Designing a nanobody against a Paenibacillus DUF1292 protein

The target is a DUF1292 domain-containing protein from Paenibacillus, possibly just one domain of it: MTEQNSSQELKEVHIQQAQMTRDENGAYLGQVVFGVDGQSSIYEITFHSKKGKEWDYSLHFAGEPRLEEEMLQMDSWIEENDDLFDYLLDAAWSKLPE

The starting binder is a nanobody: EVKLVESGGGLVQPGGSLRLSCAASGSNISGYFMGWYRQTPGKQRDLVADIDRGGVTDYGDSVKGRFTISRDNTKNTVYLQMNSLKPEDTAVYYCYGEKGFSTEYWGQGTQVTVSS

Predicted structure:
């Protein structure tokens, strides 16, 4: 059972891979692989948006599957913390080809 | 958390022009989806124009070709240039911003009145 610490979250999240592409219809598809201090879990978040306004995301373990509770807690953290969501999305966005 | 304050509204004759500004504070808008909506009495807010974080724009059908949305991230401001104004454009214009998964921010609105 991990204690959530919102004041430390961005410093504790480490981007390992990031990418963003835009298809011929203008839709965006992003991917970020990241780790979190204090966890052995590695996560993959994928982002999709038809025109850059509303974003869908999905969250997966990037390496060895871990406890479902960890995934649910990470998903909740992302949904409830706009700064964390934006940190991950910005990482992907920064890789968009010019 | 961002706060949005609109300005530039007023009374103008048909065929005239106005430029609305939306000054943001509390956060840099560079990561925000931004836009303008308008509302007349008894109706829902209608999209006027929006602009994504990369500068790609979209417009409501009734304003396309007459209105131009732009953003200046260094001034933390979004603009709406309104040309060839018509009485039908009379409304309260709201600045809108979206960042994060589900958080929307709205300004208080500025009145635009187009009358002969």
């Amino acid at each position: 059972m991990t204690e959530q610490n919102s004041s430390q979250e961005l410093k504790e999240v480490h981007i390992q891979q990031a990418q963003m592409t835009r298809d011929e219809n203008g839709a965006y598809l992003g991917q970020v692989v990241f780790g979190v201090d204090g966890q052995s879990s590695i996560y993959e978040i994928t982002f999709h948006s038809k025109k850059g306004k509303e974003w869908d995301y999905s969250l997966h373990f990037a390496g060895e599957p871990r406890l479902e509770e960890e995934m649910l807690q990470m998903d909740s953290w992302i949904e409830e913390n706009d700064d964390l969501f934006d940190y991950l999305l910005d990482a992907a966005w920064s890789k968009l080809p010019e | 958390e961002v706060k949005l304050v609109e300005s530039g509204g007023g009374l103008v004759q048909p065929g005239g022009s106005l430029r609305l500004s939306c000054a943001a504070s509390g956060s840099n808008i560079s990561g925000y989806f931004m836009g303008w909506y308008r509302q007349t009495p008894g109706k829902q807010r209608d999209l006027v124009a929006d602009i994504d974080r990369g500068g790609v724009t979209d417009y409501g059908d009734s304003v396309k070709g007459r209105f131009t949305i732009s953003r200046d991230n260094t001034k933390n401001t979004v603009y709406l240039q309104m040309n060839s104004l018509k009485p039908e454009d009379t409304a309260v214009y709201y600045c809108y911003g979206e960042k994060g998964f589900s958080t929307e921010y709205w300004g208080q609105g500025t009145q635009v009145t187009v009358s002969s």

The prediction gives this nanobody no settled position on the target. Every structure and outcome here comes from computation, with no assay behind it. Each design is made from, and compared with, the best so far, called the parent. Residues are numbered sequentially along each chain, not by an antibody scheme.

1. What happens when the binder takes F33L in CDR1, D58S in CDR2 and G100F in CDR3, none of which has a known contact to lose? Predicted affinity decreases. The design still has no reliable pose, so contacts cannot explain the drop, and no single mutation can be blamed.

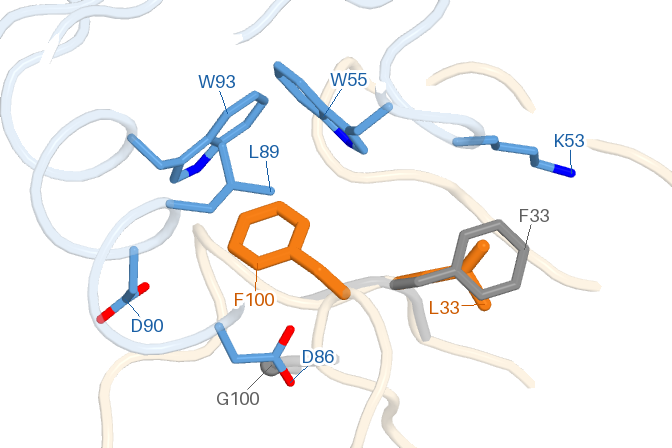
G100F and F33L near target K53, W55, D86 and W93, with the old binder laid onto the new pose; in close-ups, old side chains are gray, new ones orange and target residues blue. These views use one predicted model apiece and draw its polar contacts as dashes; the description keeps to bonds found in a majority of the models.

2. What does K99R do in CDR3, where the lysine likewise has no established partner? It is expected to enhance affinity, and this design becomes the parent. A definite pose appears, with R99 forming salt bridges to target D83 and D86, lying against D82 and D86, and hydrogen bonding to the backbone of D82. The charge is unchanged, so the likely advantage is arginine's broad guanidinium group, which can engage several acceptors along this acidic helical stretch.

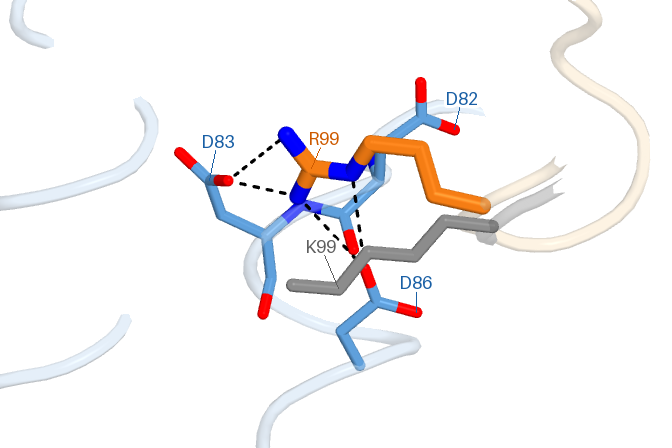
K99R with target D82, D83 and D86.

3. In CDR2, binder R53 rests on target L89 and W93 and pairs with D90. How does R53H fare? It comes out far behind in the prediction, and the pose becomes uncertain. Histidine is shorter and mostly neutral, so it probably cannot both cover the hydrophobic pair and reach the acid.

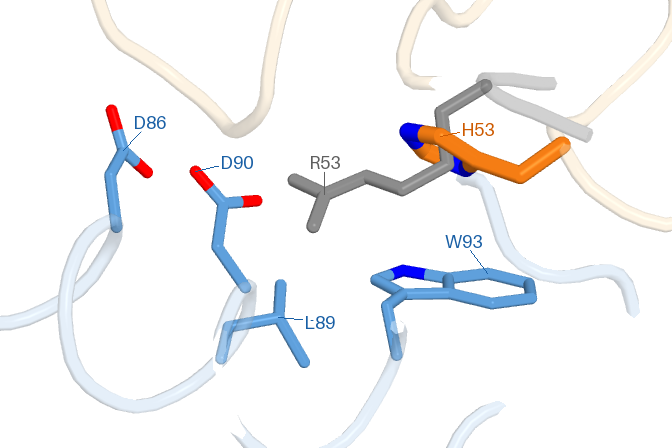
R53H with target D86, L89, D90 and W93.

4. What follows from R99G, which removes the binder side chain touching target D82, D83 and D86? Computed binding goes down sharply. No dependable pose remains. Since neither glycine nor lysine yields one, this position appears to need arginine's shape as well as its charge.

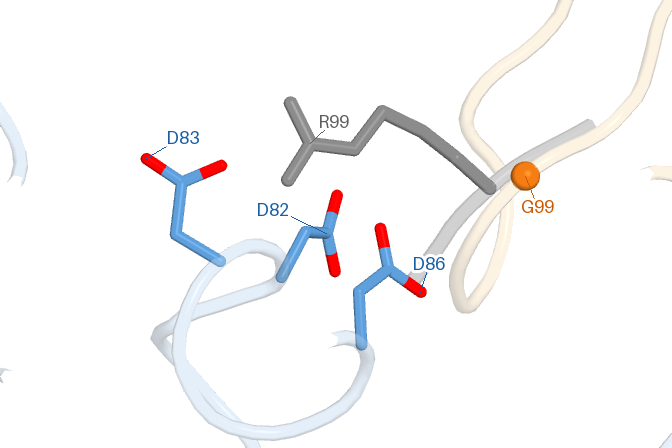
R99G with target D82, D83 and D86.

5. Binder F101, in CDR3, lies against target Y57, E79 and F85. What is the effect of F101R? Predicted affinity is about unchanged, and the parent stays. The pose shifts: R101 pairs with target E79 and D82, touches F85, and hydrogen bonds to the backbone of I78 and, through its own backbone, to D86. Binder S102 also bonds to D86. However, binder R99 loses its D83 salt bridge and D82 packing, and binder R53 leaves L89, so gains and losses may cancel.

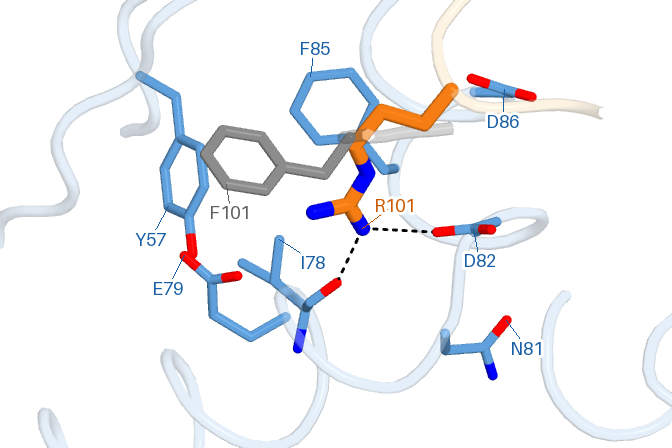
F101R with target Y57, I78, E79, D82, F85 and D86.

6. Binder G100 hydrogen bonds through its backbone to target D86. What does G100I bring? The predicted effect is strongly negative, with no trustworthy pose. A branched side chain may crowd the target or restrict a loop conformation that glycine adopts easily.

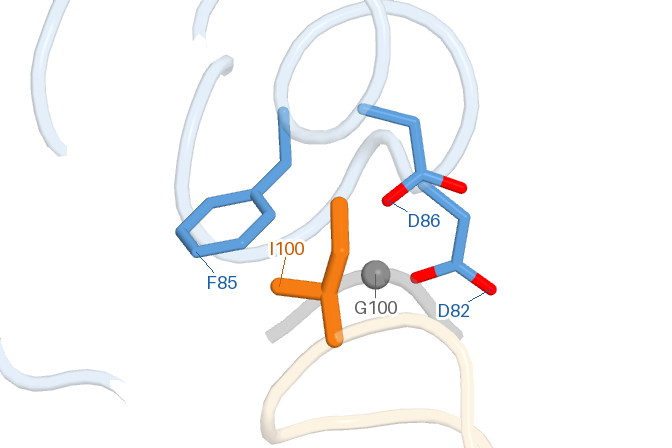
G100I laid onto the parent's pose, with target D82, F85 and D86.

7. How does F101L compare with the binder's phenylalanine, which contacts target Y57, E79 and F85? The two come out about level in the prediction, so the parent is kept. Leucine touches the same residues, although binder R99 no longer lies against target D82. An aromatic ring seems dispensable here.

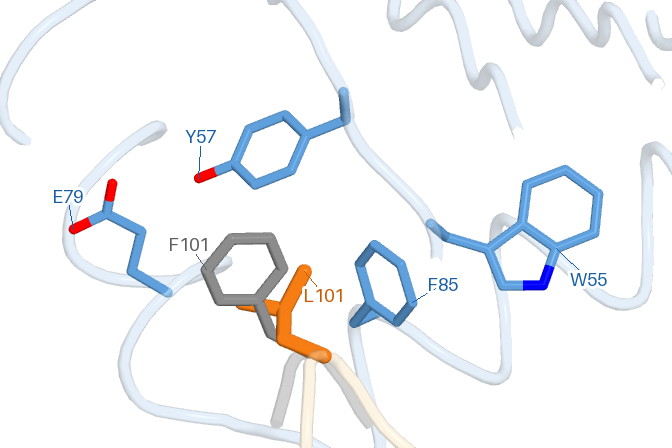
F101L with target W55, Y57, E79 and F85.

8. Binder D52, in CDR2, only grazes target Y28, K51, G52 and W93. What comes of lengthening it with D52E? This is expected to reduce affinity greatly, and the model can no longer place the binder with confidence. The charge is the same, which suggests that the longer side chain fits poorly.

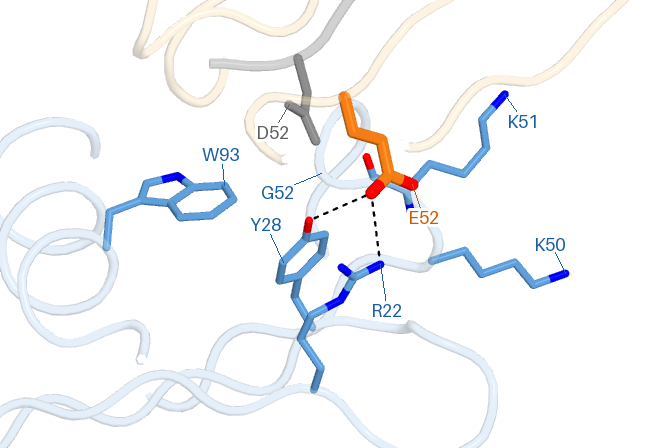
D52E with target Y28, K51, G52 and W93.

9. What about combining D52L, R53Q and the CDR3 mutation Y96M? In the parent, binder D52 brushes the target around Y28 and K51, binder R53 engages L89, D90 and W93, and binder Y96 leans on target K53. Predicted affinity decreases steeply, and the pose is unresolved. Losing R53 is a plausible cause, given design 3, but the three effects cannot be separated.

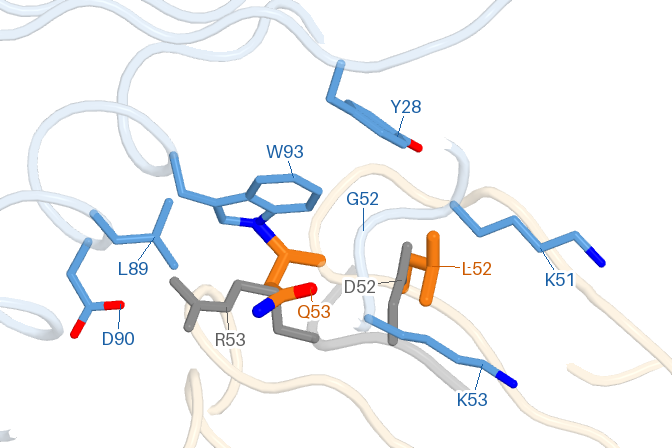
D52L and R53Q with target Y28, K51, L89, D90 and W93.

10. How does D52N change things, given the binder aspartate's faint contact with target Y28, K51, G52 and W93? Computed binding goes up substantially, making this the new parent. N52 hydrogen bonds to target Y28 and to the backbone of K51. Asparagine is about the size of aspartate, but its neutral amide can donate hydrogen bonds, which probably lets it satisfy a backbone carbonyl.

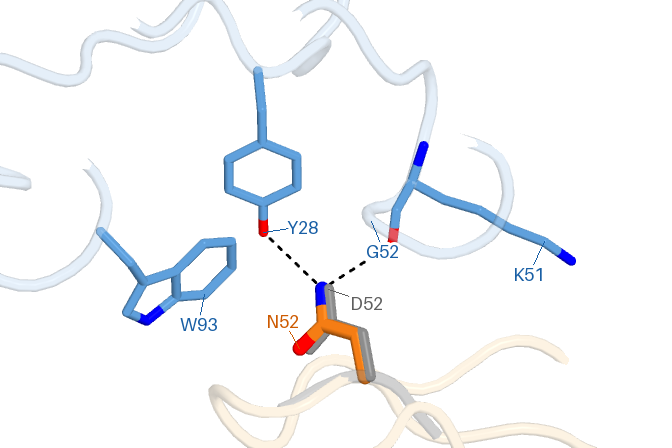
D52N with target Y28, K51, G52 and W93.

11. Where do R53H, G54V and F101V lead together? Binder R53 holds target L89, D90 and W93, neighboring G54 skims W93, and F101 meets Y57, E79 and F85. The design falls far behind in the prediction and has no clear pose. R53H had a similar effect alone, so little can be concluded about either valine.

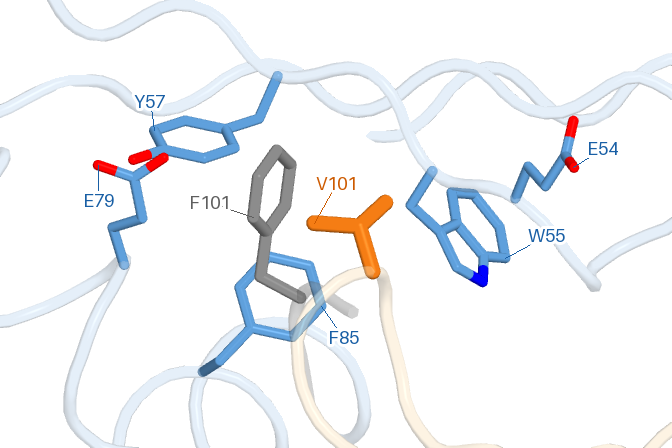
F101V laid onto the parent's pose, with target W55, Y57, E79 and F85.

12. What is the joint effect of G31R, E98I and F101S? Binder G31, in CDR1, has no lasting contact, E98 in CDR3 lies against target K53, and F101 covers Y57, E79 and F85. The predicted effect is positive, and all three mutations carry forward. R31 rests on target D86 and pairs with D90, I98 keeps the K53 contact, and S101 touches F85 while bonding backbone to backbone with W55. Binder S102 and E104 approach target E54, the latter with like charge, while binder Y96 leaves K53 and R99 stops packing on D86. The added charge pair and the backbone bond may both help, but no mutation is isolated.

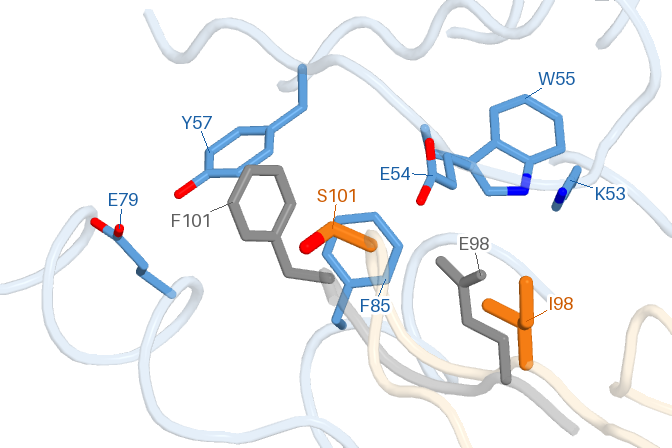
F101S and E98I with target K53, E54, W55, Y57, E79 and F85.

13. Binder F33 sits against the target loop of K51, G52 and K53. What does F33W do there? Predicted affinity decreases markedly, and the pose is no longer reliable. The larger indole ring probably lacks room against this loop.

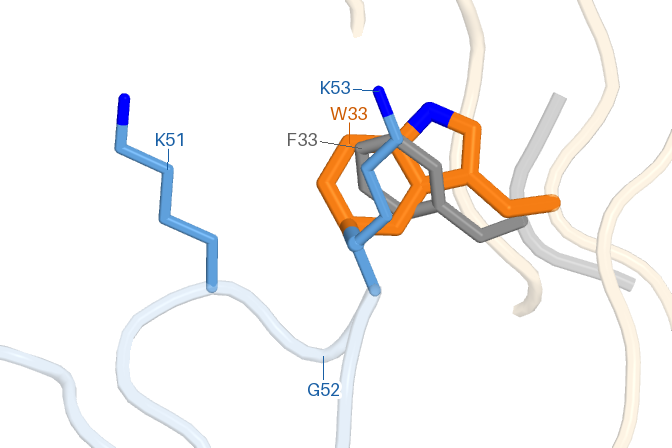
F33W with target K51, G52 and K53.

14. How do R31G, I98K and S101R perform as a set? Binder R31 contacts target D86 and D90, I98 touches K53, and S101 meets W55 and F85. Computed binding goes down. K98 pairs with target E54, R101 pairs with E79 and D82 and bonds to the I78 and E79 backbone, and binder Y37, Y96 and R99 gain contacts. Yet position 31 loses its partners, the W55 bond disappears, binder R99 lets go of D82, and binder R53 leaves L89. As in design 5, arginine at 101 may unsettle existing anchors, though it cannot be blamed alone.

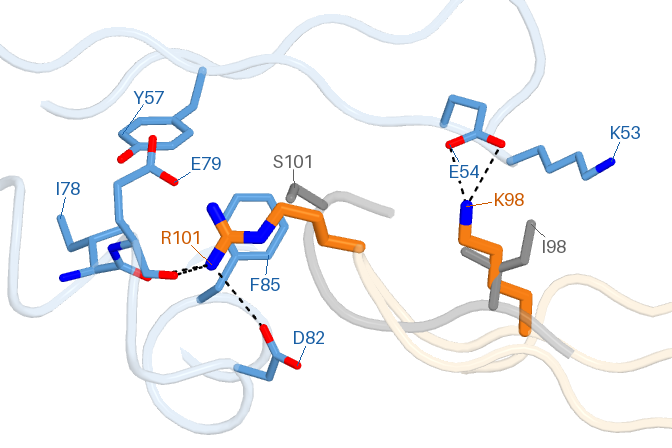
S101R and I98K with target K53, E54, I78, E79, D82 and F85.

15. What results from G100H, at the binder glycine whose backbone bonds to target D86? It is expected to reduce affinity. H100 touches target F85 and takes over the W55 backbone bond from binder S101. The glycine's D86 bond is gone, as are binder R99's bond to the D82 backbone and binder R53's contact with L89. As with isoleucine, a side chain here seems to disturb how the loop sits.

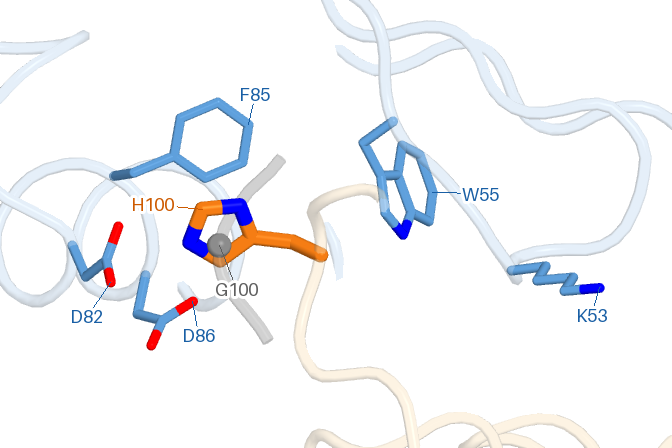
G100H with target W55, D82, F85 and D86.

16. Binder N52 hydrogen bonds to target Y28 and the K51 backbone. What does N52D do in this parent? The predicted effect is large and negative. D52 still bonds to Y28 and now packs against it, and binder V56 reaches target R22, but the K51 backbone bond is lost and binder R53 leaves L89. This supports the inference that the amide's hydrogen bond donor matters.

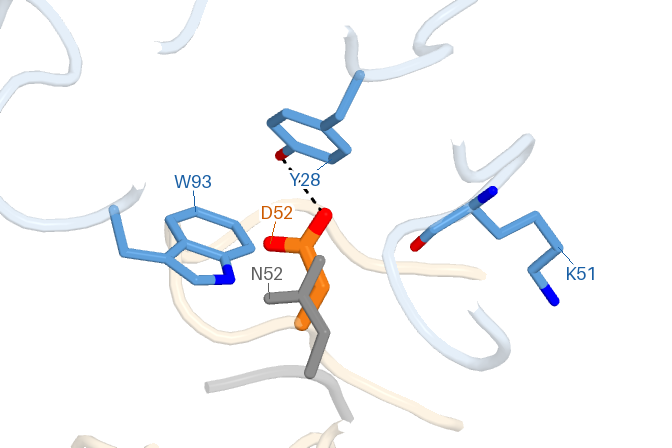
N52D with target Y28, K51 and W93.

The best design overall is design 12, carrying G31R, D52N, E98I, K99R and F101S: EVKLVESGGGLVQPGGSLRLSCAASGSNISRYFMGWYRQTPGKQRDLVADINRGGVTDYGDSVKGRFTISRDNTKNTVYLQMNSLKPEDTAVYYCYGIRGSSTEYWGQGTQVTVSS

It has a confidently modelled interface and comes out far ahead of the start in the prediction.

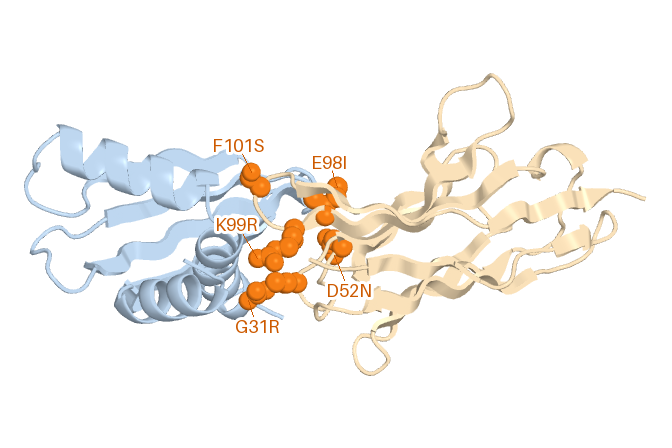
The final complex, with the target pale blue, the binder pale orange and side chains that differ from the start as orange spheres.

What does this target want from a binder? Along its acidic helical surface, the predictions favor well-placed arginines. Binder R99 serves target D82, D83 and D86, and binder R53 pairs with D90 while covering L89 and W93. Binder R31 adds to this face, though it was never tested alone. Beside target Y28 and the K51 backbone, the predictions favor asparagine at binder position 52 over either acid.

At the target's K51 to W55 loop, binder F33 and I98 supply packing, while binder D50 and D58 pair with K51, contacts whose individual worth is untested. Glycine is favored at binder position 100. Position 101, beside target F85, is more tolerant: phenylalanine, leucine and arginine rank alike, and the best design has serine.

The predictions argue against replacing binder R53 or R99, adding bulk at 33 or 100, and placing a negative charge at 52. They also give no reward for extra salt bridges that come at the expense of the established anchors.